Researcher: The target is pyridoxamine 5'-phosphate oxidase from Streptomyces, possibly just one domain of it, and the binder is a nanobody.

Target sequence: MRPERFQDWLIDTVKNTPGVSRVQSCAEAGEAKVPFGVVLTRGDREERWQITHQLADGEKHEHQEQPVSDTPFSAPAPGPDDAADVWLAGAIGAAECPEIARVERWATRPEGSSQTGLTVFHHNNSRNFVRPL

Starting nanobody: QVQLQESGGGLVQAGGSLRLSCAASGSISFIVPMGWYRQAPGKEREFVATITSSGTTYYADSVKGRFTISRDNAKNTVYLQMNSLKPEDTAVYYCAVYQVSPTVPGEYDDYWGQGTQVTVSS

The two are predicted to dock like this:
Amino acid sequence: MRPERFQDWLIDTVKNTPGVSRVQSCAEAGEAKVPFGVVLTRGDREERWQITHQLADGEKHEHQEQPVSDTPFSAPAPGPDDAADVWLAGAIGAAECPEIARVERWATRPEGSSQTGLTVFHHNNSRNFVRPL
Amino acid sequence: QVQLQESGGGLVQAGGSLRLSCAASGSISFIVPMGWYRQAPGKEREFVATITSSGTTYYADSVKGRFTISRDNAKNTVYLQMNSLKPEDTAVYYCAVYQVSPTVPGEYDDYWGQGTQVTVSS
């Protein structure tokens, strides 16, 4: 999914996840340096996520997107006390998007991570990075 | 370098209309979204509207239904049609352009115009 389409899909997915009171794009929230991203409120938490994107090998920005559908990444719906990255990965997996092959939480990397972001792998070999702001 | 040229600002009476333009020139790679922000005296810069290269639009709640964003990809130009203007719309309006970074994969470079003054008299 190209980042604008992934952003819109993610906003709709988050809206349909229990416990969310507000979600908007980063642009709508006034994040002037971030062209793509989401800002959501769940319980008393506000969480801000930047979206960046890596094309598939041989894909060009000016070409039409070539989506691939296959077995979706699946996960149980998230709980209200889940950490931000666990919650978002759960919301994505509960939606069972056929264009999403897997989600990696950076916190699960063997070397560890100082950031609690996600890599969203698409079946067309492109990926979106979802980084906390 | 990308240069932005804004035009179409000025003084207008409440209920009037203005059309802003912003043309991008220079070393252009691929422009993803284009948009408008505004800053009133003593306030933070606020989002007005953006439009993606595919034509998807986003608006601030305060301007929705009154303002219309559009773009001409062949001219690398974004427009803001402002109708039913209110004194609260008085601000400097900044064009913003985001293009794919040629040096950092998955990153965007942002460019900003110098601003154009819009003044809405009561």
């Amino acid at each position: 999914m190209r980042p604008e389409r992934f952003q819109d899909w993610l906003i709709d997915t988050v809206k349909n996840t229990p416990g969310v009171s507000r979600v908007q794009s980063c642009a709508e929230a006034g994040e002037a340096k971030v062209p793509f991203g989401v800002v959501l409120t769940r319980g008393d938490r506000e969480e801000r996520w930047q979206i960046t994107h890596q094309l598939a090998d041989g894909e060009k920005h000016e070409h039409q997107e070539q989506p691939v559908s296959d077995t979706p990444f699946s996960a149980p719906a998230p709980g209200p006390d889940d950490a931000a990255d666990v919650w978002l990965a759960g919301a994505i997996g509960a939606a069972e998007c056929p264009e999403i092959a897997r989600v990696e939480r950076w916190a699960t990397r063997p070397e560890g991570s100082s950031q609690t972001g996600l890599t969203v792998f698409h079946h067309n070999n492109s990926r979106n990075f979802v980084r906390p702001l | 370098q990308v240069q932005l040229q804004e035009s179409g600002g000025g003084l207008v009476q409440a209920g009037g209309s203005l059309r802003l333009s912003c043309a991008a020139s220079g070393s252009i790679s691929f422009i993803v979204p284009m948009g408008w922000y505004r800053q009133a005296p003593g306030k933070e810069r606020e989002f007005v509207a953006t439009i993606t290269s595919s034509g998807t639009t986003y608006y601030a709640d305060s301007v929705k239904g009154r303002f219309t964003i559009s773009r001409d990809n062949a001219k690398n130009t974004v427009y803001l049609q402002m109708n039913s203007l209110k004194p609260e719309d008085t601000a400097v309006y900044y064009c913003a352009v985001y293009q794919v970074s040629p040096t950092v994969p998955g990153e965007y470079d942002d460019y900003w115009g110098q601003g154009t003054q819009v003044t809405v008299s009561s």

Where is the site?

Modeller: It spans helical residues near the target's N-terminus, the loop from Ala32 to Phe36, neighbouring strands, and a loop carrying His61 and Glu62. Numbering runs sequentially along each chain, without an antibody scheme. Every structure and change in binding here is computed, not measured.

Researcher: Does Val100Asn cost us anything in binding?

Modeller: Yes, a large loss is predicted. The nanobody's Val100, in CDR3, rests against target His61. With asparagine, no reliable binding arrangement emerges. The two side chains are similar in size, so the trouble may be a polar amide replacing a nonpolar contact.

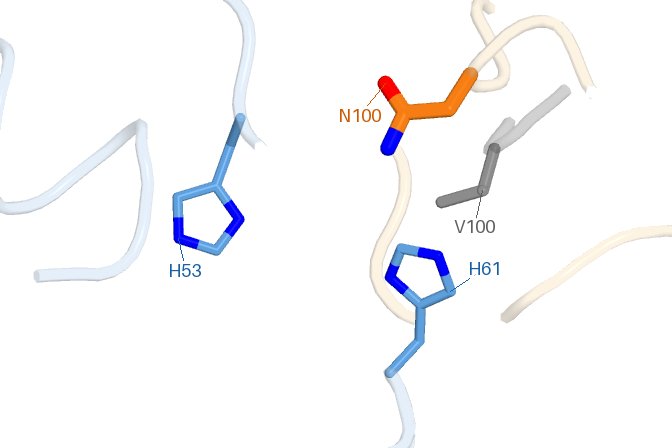
Val100Asn near target His53 and His61, with the old side chain gray, the new one orange and target residues blue. The close-ups each come from a single predicted structure, whose polar contacts are dashed; the text follows the consensus of the predictions, so the two can differ.

Researcher: Is Gly106Asp worth synthesizing if I want tighter binding?

Modeller: Not in this design, where it is predicted to bind far worse. Gly106, in CDR3, only grazes target Thr52 and His53, and the variant has no dependable placement on the target. Aspartate adds charge and restricts the backbone, but those faint contacts don't establish a cause.

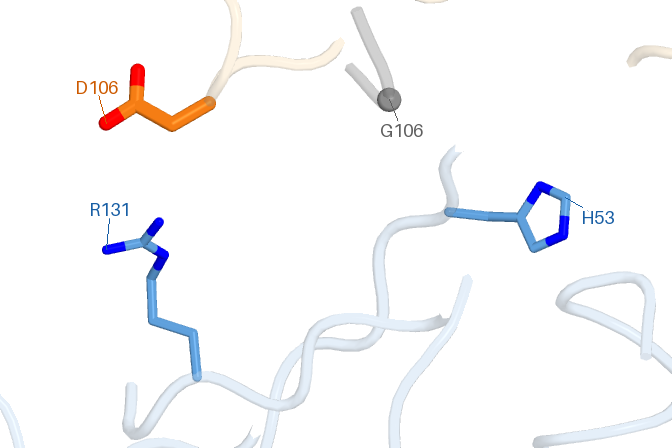
Gly106Asp laid onto the earlier design's pose, with target His53 and Arg131.

Researcher: Evaluate Tyr108Arg: better binder, worse or equivalent?

Modeller: Much worse, by prediction. Tyr108, also in CDR3, lies against target Pro35 and Phe36, and with arginine the complex becomes uncertain. Aromatic rings pack well against proline and phenylalanine, and a flexible, charged chain is probably a poor substitute.

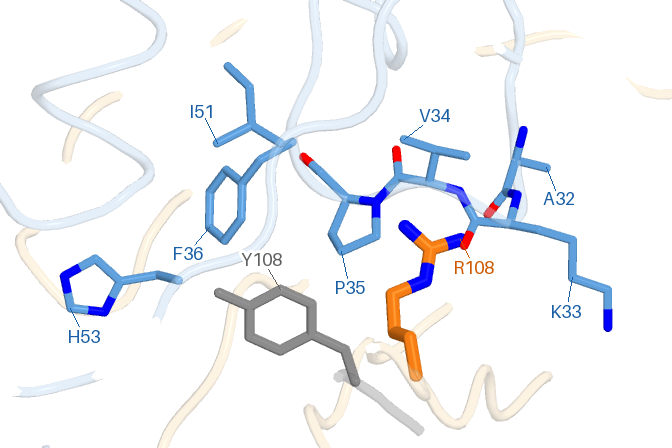
Tyr108Arg laid onto the earlier design's pose, with target Ala32 through Phe36, Ile51 and His53.

Researcher: Is Gly106Leu worse at binding than the running best?

Modeller: Yes, it is predicted to be far worse. The glycine's light touch on target Thr52 and His53 gives way to no credible docking at all. Leucine is uncharged, so charge cannot explain both losses here. This version of the loop may have trouble accommodating a side chain.

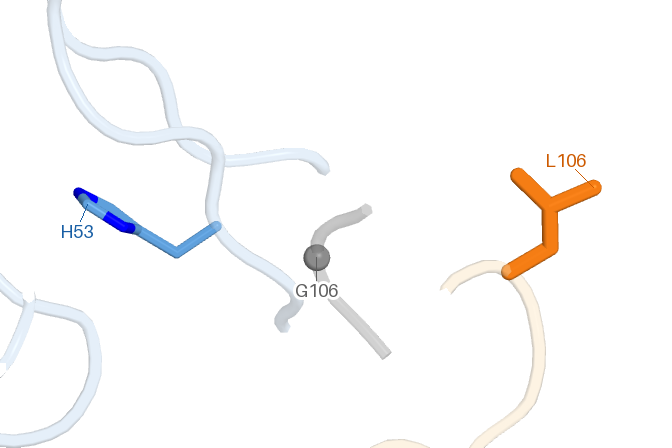
Gly106Leu laid onto the earlier design's pose, beside target His53.

Researcher: Tell me plainly whether Phe30Asn helps or harms.

Modeller: It harms predicted binding badly. Phe30, in CDR1, covers target His61 and Glu62, while the asparagine variant cannot be placed with confidence. A small amide likely cannot replace the ring's broad surface. The starting design remains the running best.

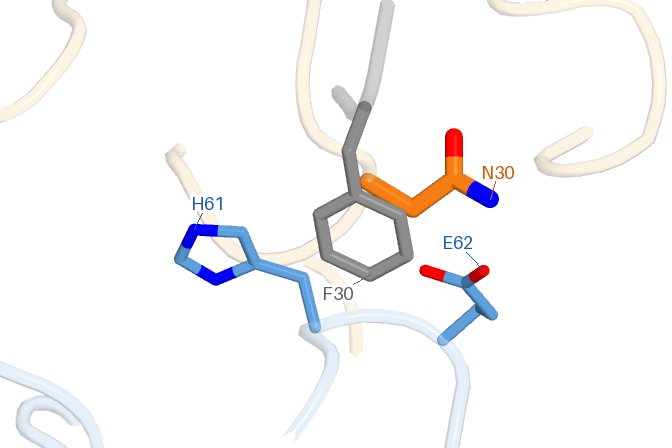
Phe30Asn with target His61 and Glu62.

Researcher: True or false: Asp110Ser makes the nanobody a weaker binder.

Modeller: False, predicted binding becomes much stronger. Asp110, in CDR3, sits against target Lys33, whereas serine makes no lasting target contact. Meanwhile, the nanobody's Tyr98 gains contact with target Val34. An acid beside a lysine looks attractive, but this pair only packs together, with no salt bridge showing. Removing the charge may let CDR3 settle more closely. The mutation is carried forward.

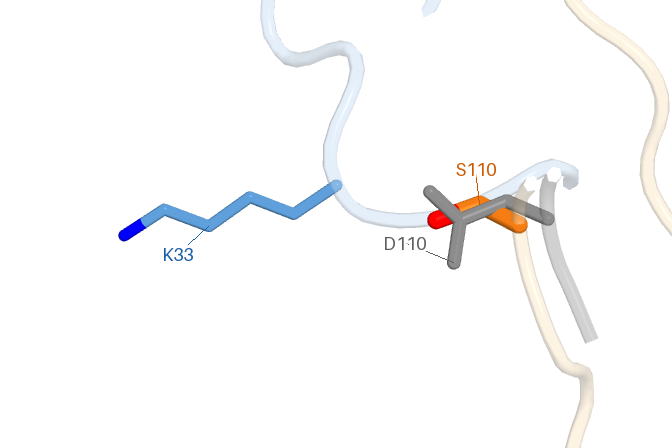
Asp110Ser with target Lys33.

Researcher: With Ser110 in place, does Gly106Asp cost us anything?

Modeller: No, this time it gains predicted binding. In the running best, Gly106 makes a backbone hydrogen bond to target Thr52. Aspartate keeps that bond and adds packing against target Gln54 and Phe129. The two backgrounds differ only at position 110, so serine there may seat the loop where this side chain becomes useful. Asp106 joins the running best.

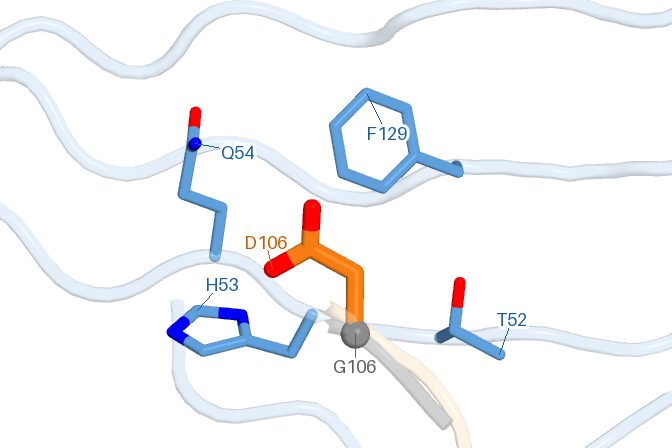
Gly106Asp with target Thr52, His53, Gln54 and Phe129.

Researcher: Is Tyr108Glu worth synthesizing?

Modeller: No, it is expected to bind far worse. Tyr108 now touches target Thr52 as well as Pro35 and Phe36, and glutamate leaves no trustworthy pose. Both charges have fared badly here, which suggests that this largely nonpolar patch needs the ring or dislikes a buried charge.

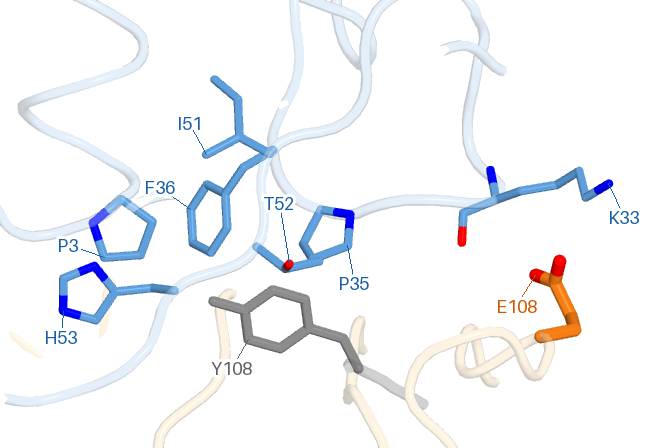
Tyr108Glu laid onto the earlier design's pose, with target residues including Pro35, Phe36 and Thr52.

Researcher: How does Tyr108Met compare: better, worse or equivalent?

Modeller: Far worse in the predictions. The tyrosine's packing on target Pro35, Phe36 and Thr52 again gives way to an unresolved complex. Methionine is neutral and hydrophobic, so greasiness alone seems insufficient. The ring's flat, rigid shape probably matters, and perhaps its hydroxyl too.

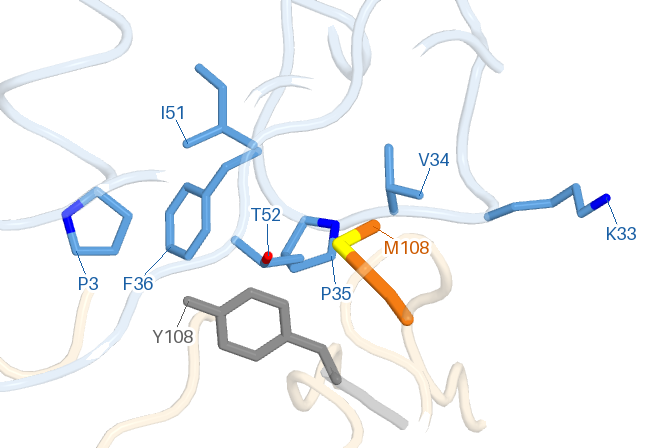
Tyr108Met laid onto the earlier design's pose, with target residues including Val34, Pro35, Phe36 and Thr52.

Researcher: Does Pro33Phe bind worse than the running best?

Modeller: Yes, by a wide predicted margin. Pro33, in CDR1, nestles against target Pro35 and Phe36. Phenylalanine keeps Pro35 and reaches target Ala27, but loses Phe36. The nanobody's Ser54 gains a hydrogen bond to target Glu4, which evidently doesn't compensate. The ring may be too large for the space.

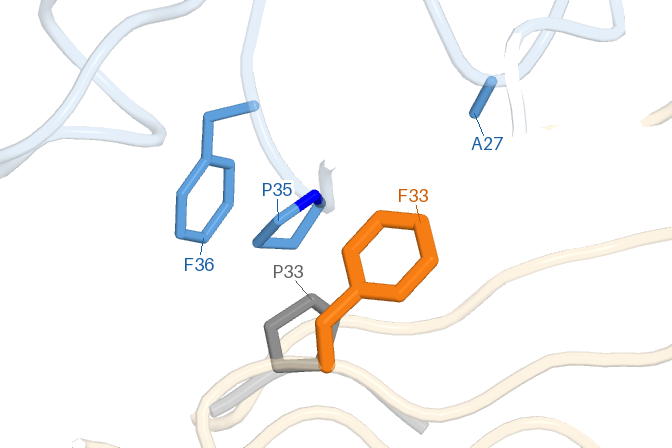
Pro33Phe with target Ala27, Pro35 and Phe36.

Researcher: Plainly, does Pro33Val help or harm?

Modeller: It helps predicted binding, and it is carried forward. Valine keeps both of proline's partners, target Pro35 and Phe36, and the bond from the nanobody's Ser54 to target Glu4 appears again. Since phenylalanine also brings that bond, the likelier distinction is fit: valine is compact and nonpolar like proline, while giving the backbone more freedom.

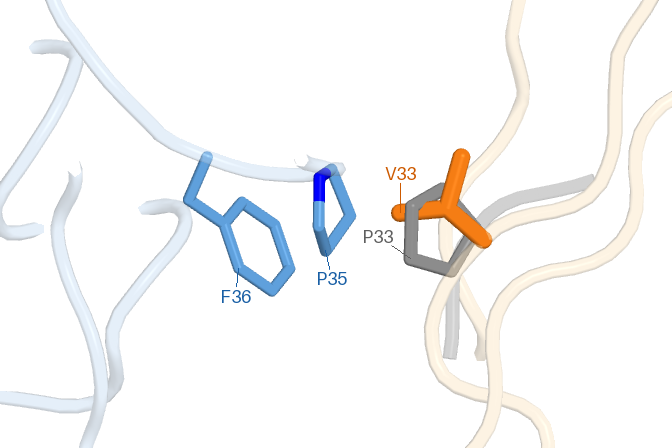
Pro33Val with target Pro35 and Phe36.

Researcher: True or false: Val32Trp weakens binding.

Modeller: True, and the predicted drop is large. The nanobody's Val32, in CDR1, contacts target Pro35 and Phe36. Tryptophan keeps Phe36 and reaches target Pro3 and His61, but gives up Pro35. The nanobody's Tyr98 also stops packing against target Ala32. The bulky indole probably disturbs the close fit along this target loop.

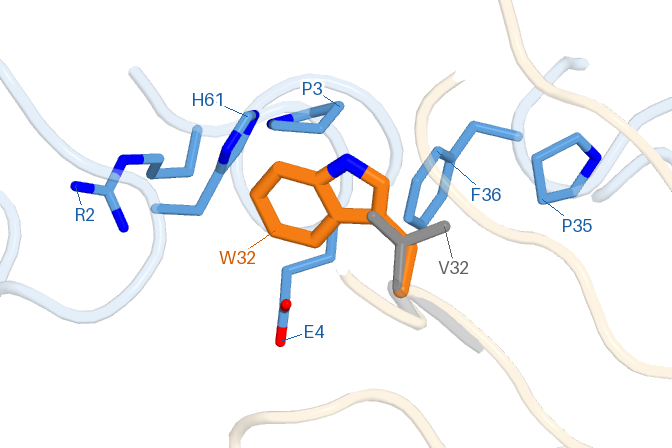
Val32Trp with target residues including Pro3, Pro35, Phe36 and His61.

Researcher: Does Tyr98Asn cost us any binding?

Modeller: Yes, a great deal, as modelled. Tyr98, in CDR3, hydrogen-bonds to the backbone of target Ala32 and lies along Ala32, Val34 and Pro35. Asparagine holds no stable contact with the target, and the nanobody shifts position. It can form hydrogen bonds, but presumably lacks the reach and surface to serve as an anchor.

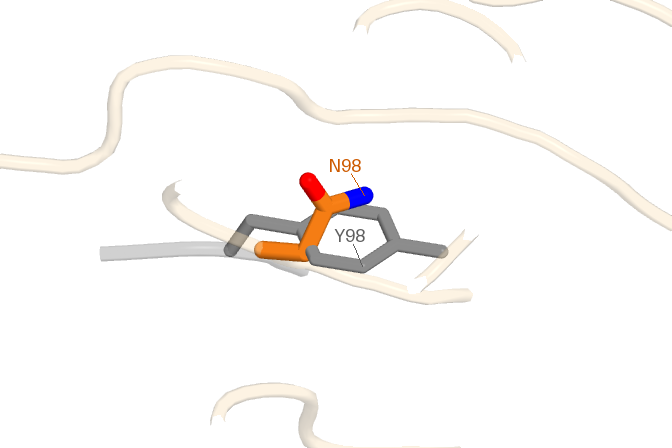
Tyr98Asn with the old binder laid onto the new pose, where no target residue is close enough to be drawn.

Researcher: Is Ser54Phe worth making for tighter binding?

Modeller: Probably not, as predicted binding is about the same. Ser54, in CDR2, trades its hydrogen bond to target Glu4 for phenylalanine packing against target Glu62, His63 and Gln64. The new contact with that polar stretch may roughly offset the lost bond. Serine stays.

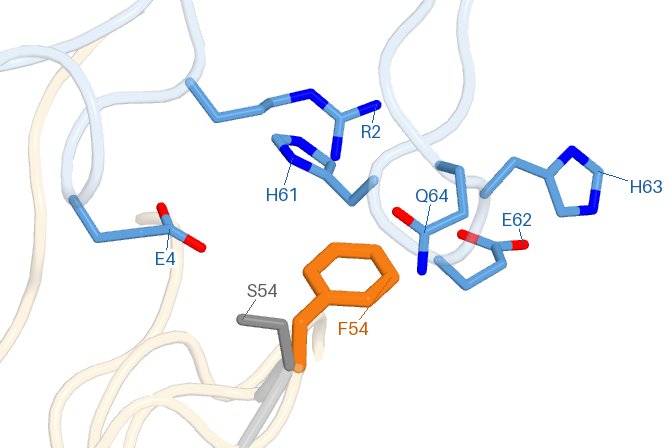
Ser54Phe with target residues including Glu4, Glu62, His63 and Gln64.

Researcher: Evaluate Tyr108Lys: better, worse or equivalent?

Modeller: It is predicted to be much worse. Where tyrosine rests on target Pro35, Phe36 and Thr52, lysine yields no convincing complex. Like arginine, glutamate and methionine, it is a flexible chain, which supports the inference that this spot wants a ring.

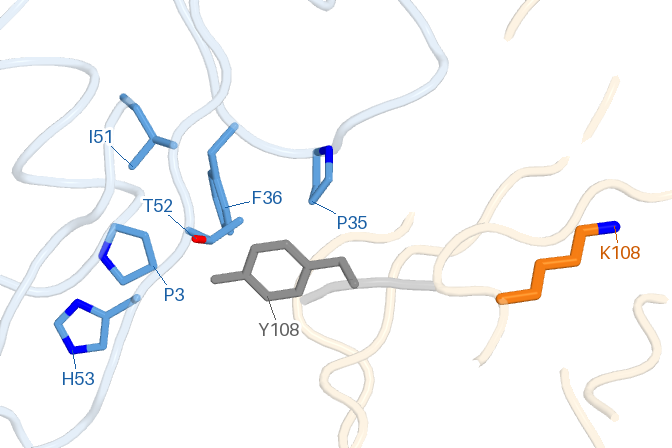
Tyr108Lys laid onto the earlier design's pose, with target residues including Pro35, Phe36 and Thr52.

Researcher: Which design is best overall?

Modeller: Pro33Val + Gly106Asp + Asp110Ser, which has a confidently modelled interface and is predicted to bind far better than the start.

Final nanobody: QVQLQESGGGLVQAGGSLRLSCAASGSISFIVVMGWYRQAPGKEREFVATITSSGTTYYADSVKGRFTISRDNAKNTVYLQMNSLKPEDTAVYYCAVYQVSPTVPDEYDSYWGQGTQVTVSS

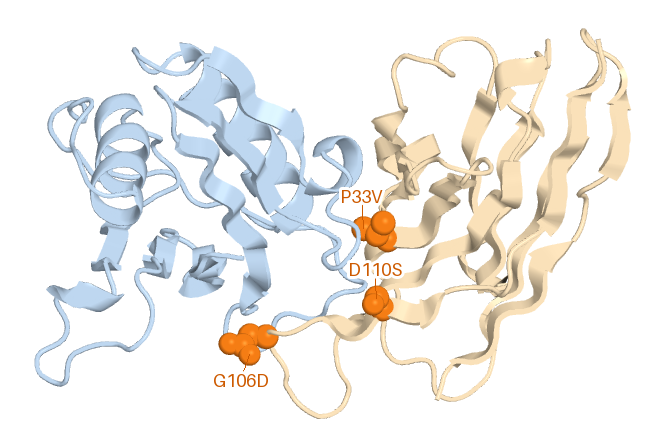
The final complex, with the target pale blue, the binder pale orange and side chains that differ from the start as orange spheres.

Researcher: What does this target want from a binder?

Modeller: The predictions favor a close fit around the target's Ala32 to Phe36 loop. On the nanobody, that means tyrosines at 98 and 108, and compact nonpolar side chains at 32 and 33, with valine preferred at both. Phe30 and Val100 supply nonpolar surface against target His61.

At nanobody position 110, the predictions favor serine over aspartate. With that serine present, Asp106 also helps, keeping the backbone bond to target Thr52 and touching target Phe129. Position 54 accepts either serine or phenylalanine.

The nanobody's Tyr37 and Trp112 meet target Ala32, its Phe47 meets Ala27 and Glu28, its Thr52 meets Glu4, and its Tyr58 hydrogen-bonds to Asp8. No step varies these, so their importance is untested.

The predictions argue against large aromatics at nanobody positions 32 and 33, asparagine at 30, 98 or 100, flexible chains at 108, and replacing Gly106 while Asp110 remains.